# A minibinder against an Oleiphilus mannosyl-3-phosphoglycerate phosphatase

An aspartate, set in a helix between a leucine and a histidine, marked the binding site on mannosyl-3-phosphoglycerate phosphatase from an unclassified Oleiphilus. A three-helix minibinder of 63 residues was varied against this site. All structures and binding outcomes described here were predicted by computer, and none was measured.

Target sequence, possibly a single domain of the enzyme: MRPLNDILIFTDLDGTLLDHETYSYKAAQGAITVLRERNAHIIPVTSKTRAEVMILRASLELNTPFVVENGAAVFIPKSQFEFNHDSLLDCDEFWCKAFGLPREQHQDLMSKLSRELQDCCMTFGMLGNKQIAEVTGLSLDHAALANQREYSDPILWQGSDVQKSQLRKEVEGLGYRIQEGGRFLHITNGYDKGKALVWLKQQYICNNANTPFRAIALGDSDNDIDMLEAADQAIVIKNPNKPTLMLPSDINEIRSASAGPKGWAESLSSFLDLDLGEPSL

Starting binder sequence: SVSEEFLAAIRLMSKRALERLLDDLEEDLEDVEDNGDDEEEKEELEEMIEAVEEVLEEKFGVQ

A model of the two together, with the target as the first chain:
């Protein structure tokens, strides 16, 4: 049995590893088991908070790093890597690489916007858990977990498209960017899922005697494009409710036949020769 | 009622994160009590607060 300990599998969750409707990974369980037995590294890369991801990690018995809040931070189990403490934050059982601004600095940033634009922005911090639940459709307790943000503070936009363009200008004038994600805007200092992938791959190389690693990325939507482009191999998971995701022609890409965890398992099994020994072409 | 997922998640949180969550939930409860008419939400918030307090006491000795 060929080991896969040089394989890093960077995977989005909702609509990719998790079924869009049920949030189950059941259809991927067989592939996950084989990947773990062969020592592949399964690394969640998600819009979710650390609090939300920890449940899945426990359920799957993962001890790998994970990327939260769309690339705003990377958490690395201290048991996996020895690192220079000067470059990373000490977060109990994890080392933390923070790419995003700490959440409390988002309040300071909001206060620098013109009052008209401030009145159009309702952050998660301003909304509170009840209103987050109402806007997102989450239950109150799941909204509380989604609100445990550490390096972002999503903004429910309540202004016009003209005011949104004004917001973008003011935010850029302060040295930041506006990223759109579904119903929410995010003020970022330029982090993304792809930059997190590149950084973490380099950490694996450095901590393993400069041994080369191969990064596979799996995603289904626009917020995965940066991750998919940054990987050595992209796997685009089918999203039946959205237009075909387009990548540059020079990207090594595979497109799944099925959506969600089924497509995840089929594509990885074929590409990595997990079950039948027939490589994907 | 409070989900198994929430109960599992709070047991994995740091002391500092639990204290911040507790403060947030207590603020939510004050808001519901001030606005006066959603007994089901009040009960759910009280259950969440109690669960967080239990984990704080059990894992970190906070009373």
């Amino acid at each position: 049995m060929r080991p896969l300990n040089d394989i890093l599998i960077f995977t989005d969750l909702d609509g990719t590893l998790l079924d869009h409707e049920t949030y189950s990974y059941k259809a991927a369980q067989g592939a996950i088991t084989v990947l773990r037995e062969r020592n592949a590294h399964i690394i969640p890369v998600t819009s979710k908070t650390r609090a939300e991801v920890m449940i899945l990690r426990a359920s799957l018995e993962l001890n790998t790093p994970f990327v939260v809040e769309n690339g705003a931070a990377v958490f690395i189990p201290k048991s996996q890597f020895e690192f220079n403490h000067d470059s990373l934050l000490d977060c109990d059982e994890f080392w933390c690489k923070a790419f995003g601004l700490p959440r409390e600095q988002h309040q300071d940033l909001m206060s620098k916007l013109s009052r008209e634009l401030q009145d159009c922005c309702m952050t998660f911090g301003m909304l509170g858990n009840k209103q987050i639940a109402e806007v997102t459709g989450l239950s109150l307790d799941h909204a509380a977990l989604a609100n445990q943000r550490e390096y972002s503070d999503p903004i429910l936009w309540q202004g016009s498209d003209v005011q949104k363009s004004q917001l973008r200008k003011e935010v850029e004038g302060l040295g930041y960017r506006i990223q759109e994600g579904g119903r929410f805007l995010h003020i970022t200092n330029g982090y993304d899922k792809g930059k997190a992938l590149v950084w973490l791959k380099q950490q694996y190389i450095c901590n393993n005697a400069n041994t080369p690693f191969r990064a596979i990325a799996l995603g289904d939507s626009d917020n995965d494009i940066d991750m998919l482009e940054a990987a050595d191999q992209a796997i685009v998971i089918k999203n039946p409710n959205k237009p075909t995701l387009m990548l540059p022609s020079d990207i090594n890409e595979i497109r799944s036949a099925s959506a969600g965890p089924k497509g995840w398992a089929e594509s990885l099994s074929s590409f990595l020769d997990l079950d039948l020994g027939e490589p994907s072409l | 009622s409070v989900s198994e997922e929430f109960l599992a998640a709070i047991r994995l949180m740091s002391k500092r994160a639990l204290e911040r969550l507790l403060d947030d939930l207590e603020e939510d409860l004050e808001d519901v009590e001030d606005n006066g008419d959603d007994e089901e939400e009040k009960e759910e918030l009280e259950e969440m607060i109690e669960a967080v307090e239990e984990v704080l006491e059990e894992k970190f000795g906070v009373q």

The aspartate was target D141. In the starting model, binder S3 hydrogen-bonded to it, with the backbone taking part. On binder helix 1, F6 lay against target D141 and L145, A9 against I55 and L145, and L12 against M54. Binder M13, in the following loop, and L21, on helix 2, rested on target Q148, while binder D28 hydrogen-bonded to target N129. On helix 3, E41 formed a salt bridge with target K130, and E44, L45 and M48 gathered around target L140.

All mutations were in the binder. Each round was built on, and compared with, the best design up to that point, called the parent.

## Helices 1 and 2 and their connecting loop

In round 1, the L25V/D28S variant was predicted to be a stronger binder than the starting design. Both positions lay on helix 2, facing target N129. V25 grazed N129, as the leucine had, and also brushed target A144. S28 kept the aspartate's hydrogen bond to N129 with less surrounding contact. Elsewhere, binder D24 gained a hydrogen bond to N129 and binder S14 gained one to target D92, while binder M48 lost its packing against target L140. A small, neutral serine may have let the nearby D24 carboxylate approach N129, although the two mutations were not tested apart. Both were carried forward.

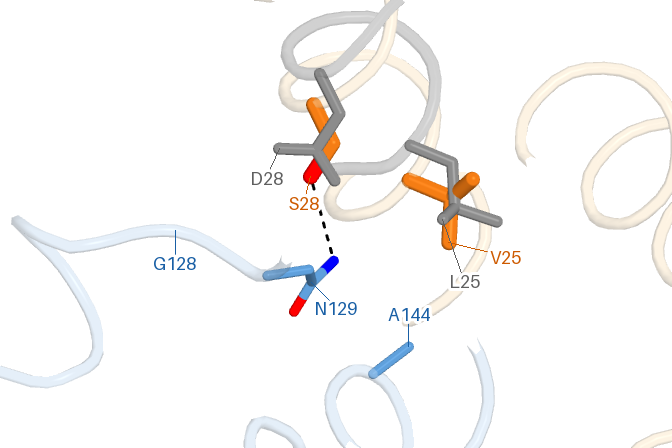
D28S and L25V near target G128, N129 and A144, with old side chains in gray, new ones in orange and target residues in blue. Each close-up shows one of several predicted models, with close polar atoms joined by dashes; some don't hold up in repeat predictions, and the text doesn't count them.

Round 2 combined A8S with L21Y, and the computed effect on binding was strongly unfavorable. In the parent, A8 on helix 1 had rested against target I55, and L21 on helix 2 against target Q148. The variant could not be placed on the target with confidence, so its contacts were unknown. A rigid tyrosine ring may have been too large for the leucine's space, and serine tends to support a helix less well than alanine, but either change could have been responsible. The parent was retained.

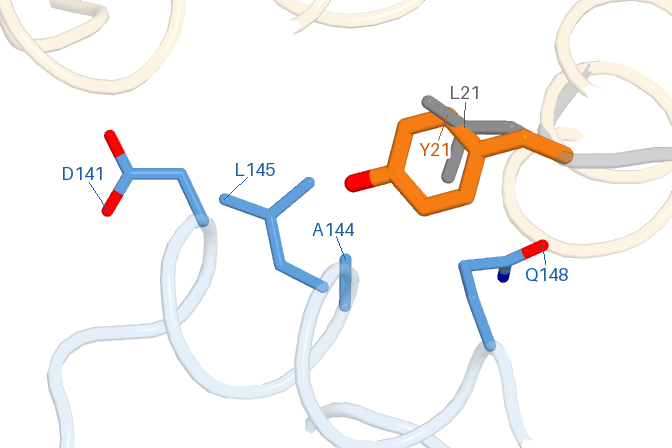
L21Y, with the variant laid onto the earlier design's pose, beside target D141, A144, L145 and Q148.

The round 3 pair, E5D and A17S, was predicted to enhance affinity. E5, on helix 1, had only skimmed target I55 and H142, whereas D5 settled against H142 and hydrogen-bonded to it. The shorter side chain may have held its carboxylate at a better distance from the histidine ring. On helix 2, S17 kept the alanine's faint contact with target Q148 and added an equally faint one with R50. The histidine bond was the more evident explanation, but neither mutation was isolated. The double mutant became the parent.

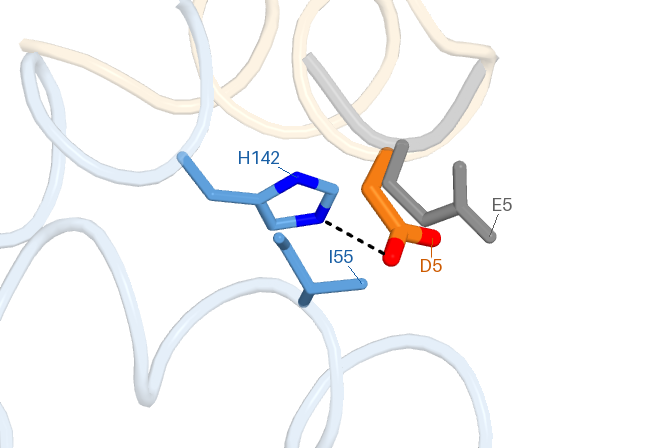
E5D beside target I55 and H142.

In round 4, the D5P/V25Q variant was modelled as a far weaker binder than the parent. D5 had supplied the hydrogen bond to target H142, and V25 had made light contact with target N129. No reliable placement emerged for the variant. Proline has no side-chain group that could replace that bond and can disturb a helix, while glutamine put a longer, polar group where a compact hydrophobic one had been. Either could have contributed, and both were discarded.

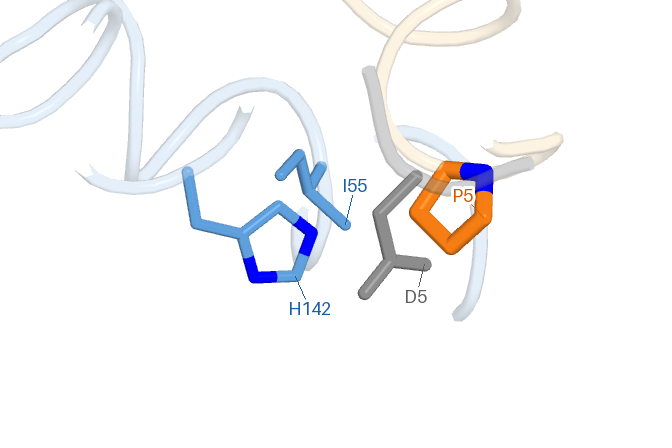
D5P at the position facing target I55 and H142.

For S14R with S28E, in round 5, the predicted effect on binding was strongly unfavorable. S14, in the loop between helices 1 and 2, had lain against target D92. The arginine instead sat near target R50, bringing like charges together. E28 kept a hydrogen bond to target N129 and added bonds to the backbone of N129 and K130, and binder M13 came to rest on target Q148, but binder D24 lost its bond to N129.

The added hydrogen bonds therefore did not make a better design. The bond from D24 to N129 appeared with serine at position 28 but not with aspartate or glutamate, suggesting that an acid there competed with D24. Repulsion at R14 was an equally plausible cause of the decline. The parent kept both serines.

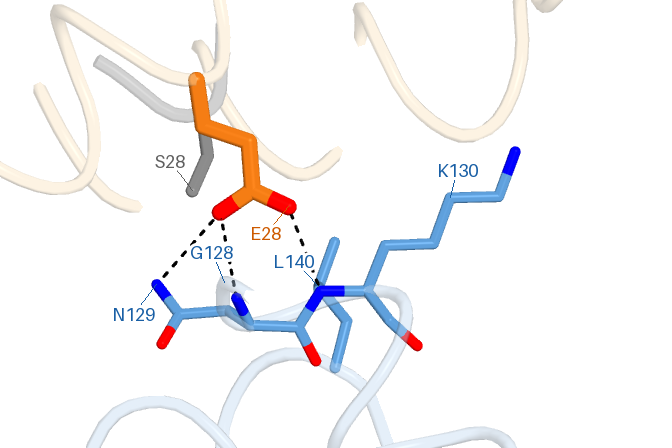
S28E among target G128, N129, K130 and L140.

Round 6 tested A8T alone, and the mutation was computed to be affinity-enhancing. In this parent, A8 had no persistent contact with the target. The threonine lightly touched target I55 and A58, and binder D5 gained packing against I55. Its branched side chain may have extended helix 1 just far enough toward this nonpolar patch, using a methyl group that the serine of round 2 lacked. T8 was carried forward.

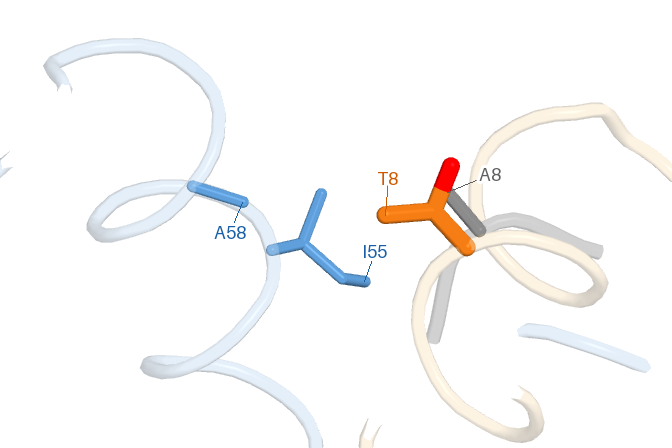
A8T next to target I55 and A58.

## The termini, helix 3 and the Q148 edge

In round 7, the E46R/Q63N variant was about the same as the parent in predicted binding. Neither position 46, on helix 3, nor position 63, at the C terminus, had lasting contact with the target before or after mutation. Binder S14 gained contact with target D92, without evident benefit. Even a charge reversal seemed to matter little away from the interface, and neither mutation was kept.

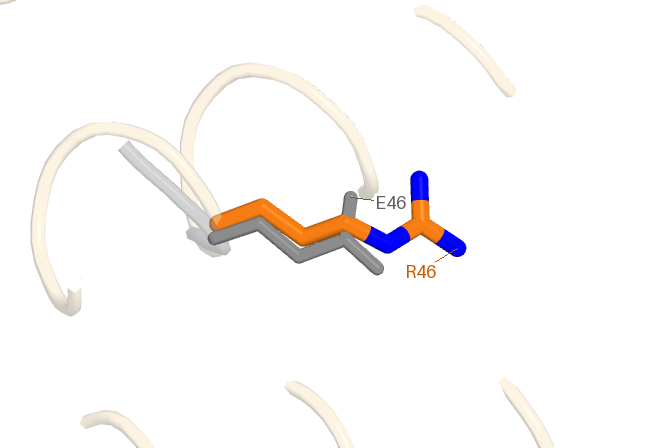
E46R, with no target residue near enough to be drawn.

Round 8 paired S3L with R20Q, and the modelled effect on binding was strongly unfavorable. S3, in the N-terminal loop, had hydrogen-bonded to target D141, and R20, on helix 2, to target Q148. Neither replacement held a stable contact with the target, and the binder adopted a different pose. Leucine lacks the hydroxyl that lets serine pair with a carboxylate, so the loop may have lost an anchor, though the simultaneous loss at position 20 confounded this reading. The parent was unchanged.

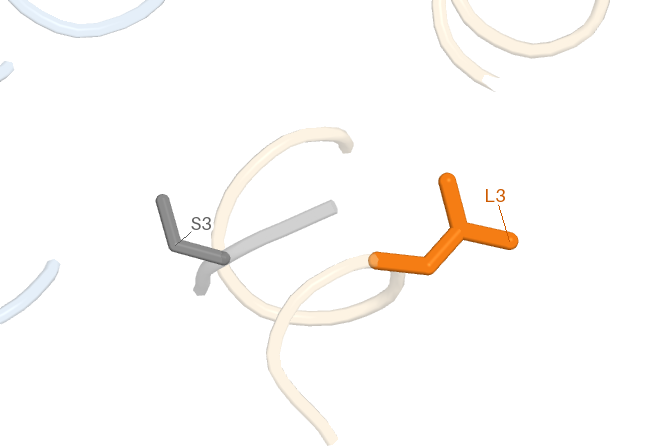
S3L, with the old binder laid onto the new pose and no target residue close enough to be drawn.

The round 9 pair, R20K and E57K, was predicted to be affinity-neutral. Lysine kept the positive charge at position 20 but reduced the hydrogen bond with target Q148 to a glancing contact. Position 57, on helix 3, stayed clear of the target with either charge. The arginine's bond thus appeared dispensable, which pointed toward S3L as the likelier cause of the round 8 decline without proving it. The variant was not adopted.

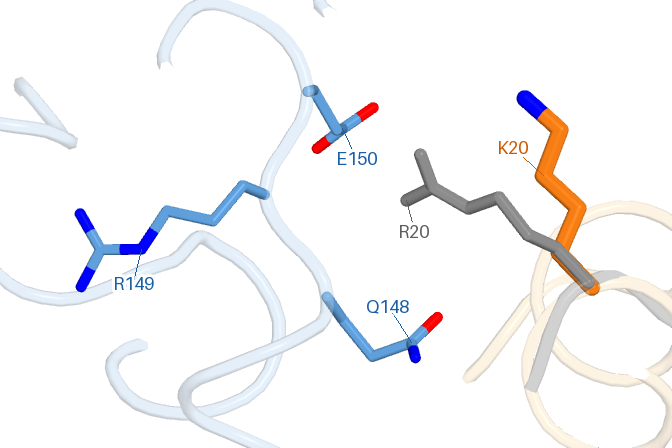
R20K near target Q148, R149 and E150.

## Contacts around L140, M54 and N129

In round 10, the E44L variant showed no appreciable difference from the parent in computed binding. E44, on helix 3, had lain against target L140 with its negative charge close to that of target D141. Leucine kept the L140 contact and removed the like-charge pairing. This would ordinarily look helpful, and the contacts did not explain the lack of gain. The parent kept E44.

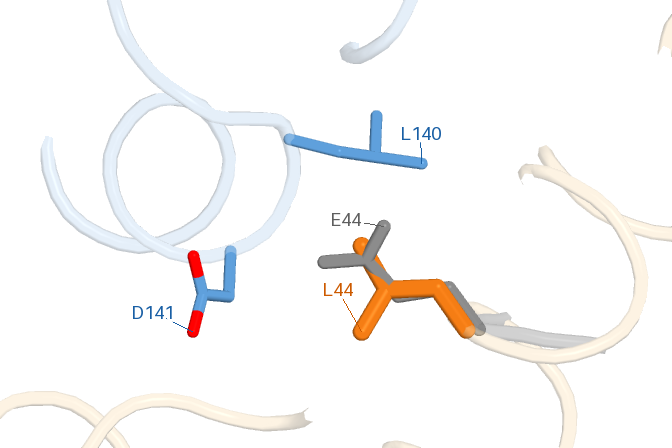
E44L beside target L140 and D141.

For L12V with E44D, in round 11, the predicted effect on binding was essentially null. V12, on helix 1, preserved the leucine's contact with target M54 and added one with A58, whereas the shorter D44 only grazed target L140. Elsewhere, binder S14 gained contact with target D92, binder A9 lost contact with target I55, and binder R20 came near the like charge of target R50. Small gains and losses may have cancelled. Together with round 10, this suggested that position 44 was permissive. Neither mutation was retained.

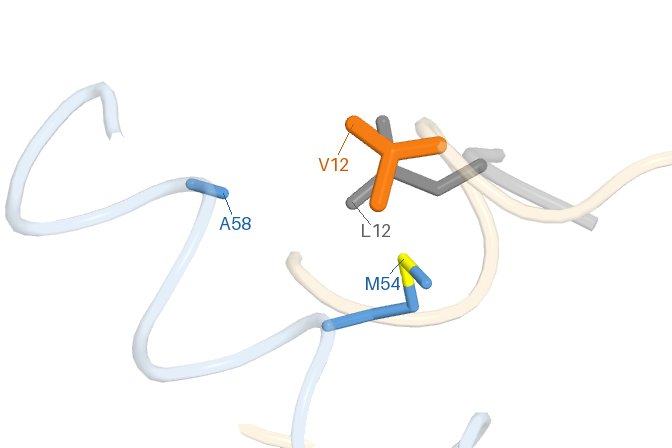
L12V facing target M54 and A58.

Round 12 tested D24L alone, which was predicted to reduce affinity sharply. From helix 2, D24 had hydrogen-bonded to both target N129 and Q148. The leucine merely brushed N129, N147 and Q148, and binder S28 also lost its bond to N129. A carboxylate can accept hydrogen bonds from such amide side chains, whereas leucine offers them no polar partner. The mutation thus appeared to dismantle a small network extending beyond its own position. D24 was kept.

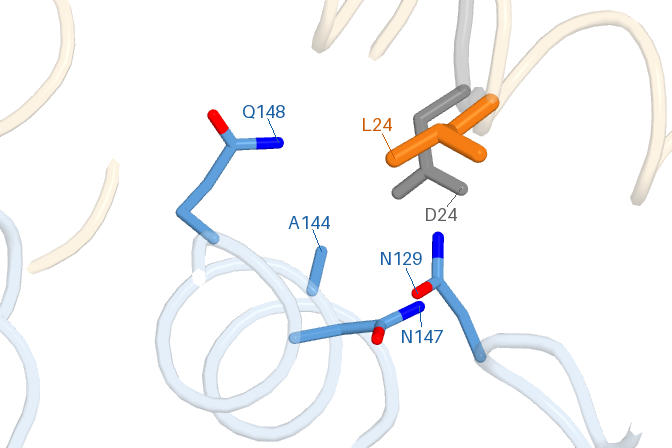
D24L among target N129, A144, N147 and Q148.

## The N-terminal loop and the start of helix 2

In round 13, the V2P variant was modelled as binding about as well as the parent. Valine and proline both made only marginal contact with target D141. The loop seemed to accommodate proline's constrained backbone, even directly beside S3. The mutation was not carried forward.

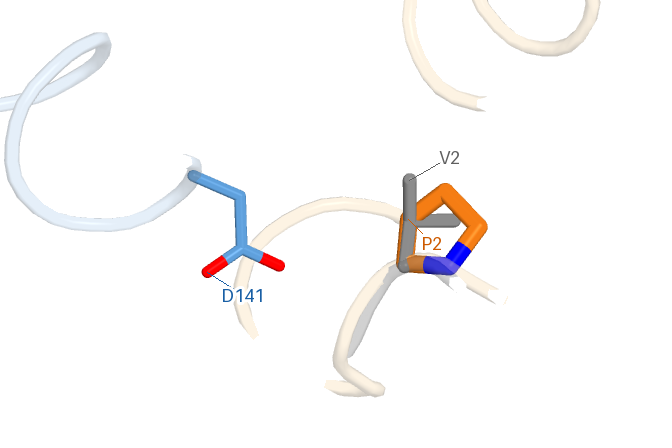
V2P near target D141.

Round 14 combined R20K with E54K, and the computed effect on binding was negligible. As in round 9, lysine gave up the hydrogen bond to target Q148 for a light touch. Binder position 54, on helix 3, had no sustained target contact as either glutamate or lysine. The result again suggested that the arginine contributed little, and the parent stood.

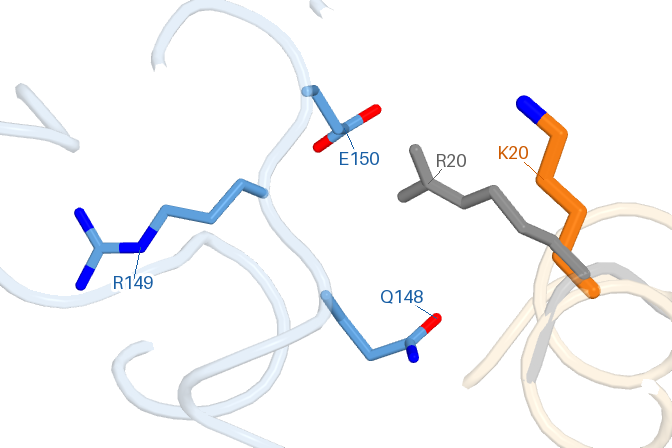
R20K alongside target Q148, R149 and E150.

The round 15 pair, R16M and R20V, was predicted to be affinity-neutral. Position 16, on helix 2, did not engage the target steadily in either form. V20 only skimmed target Q148, and binder D24 also lost its hydrogen bond to that residue. Removing both positive charges and these bonds had little apparent cost, which suggested that D24 mattered more for its bond to N129 than for its bond to Q148. Neither mutation was adopted.

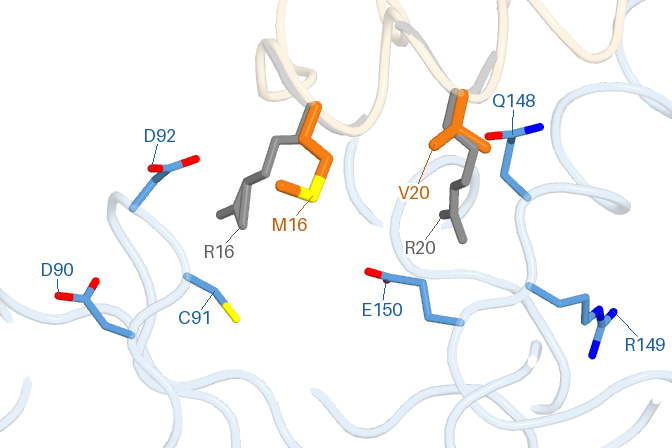
R20V and R16M, shown with target D90, C91, D92, Q148, R149 and E150.

## The resulting interface

The best design overall was that of round 6, carrying E5D, A8T, A17S, L25V and D28S. It was predicted to bind far better than the starting design, and its interface was modelled with confidence.

Final binder sequence: SVSEDFLTAIRLMSKRSLERLLDDVEESLEDVEDNGDDEEEKEELEEMIEAVEEVLEEKFGVQ

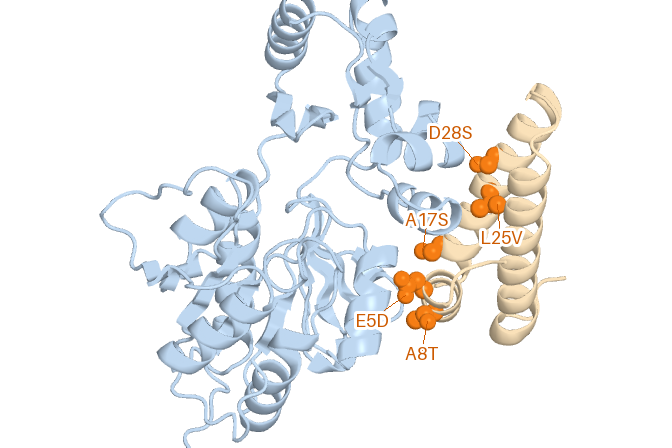
The whole final complex, with the target in pale blue, the binder in pale orange and side chains that differ from the start as orange spheres.

The predictions favored short polar side chains on the binder facing the target's polar groups. The clearest case was D24, bonded to target N129 and Q148, with the small, neutral S28 sharing N129. S3 at target D141 and D5 at target H142 were also favored, though only on evidence from paired mutations. Beside target I55 and A58, threonine was preferred to alanine at binder position 8.

Nonpolar binder residues supplied most of the remaining interface: F6 and A9 at target L145, L12 at M54, L21 at Q148, and L45 and M48 at L140. Binder E41 paired with target K130. None of these was mutated alone, so their roles were inferred mainly from the modelled structure. Binder positions 2, 16, 20, 44, 46, 54, 57 and 63 tolerated the changes made in neutral rounds, as did position 12 with valine.

The predictions argued most directly against replacing D24 with a hydrophobic residue such as leucine. With less certainty, because each came with a second mutation, they also disfavored leucine at binder position 3, proline at 5, serine at 8, arginine at 14 near target R50, tyrosine at 21, glutamine at 25 and an acid at 28.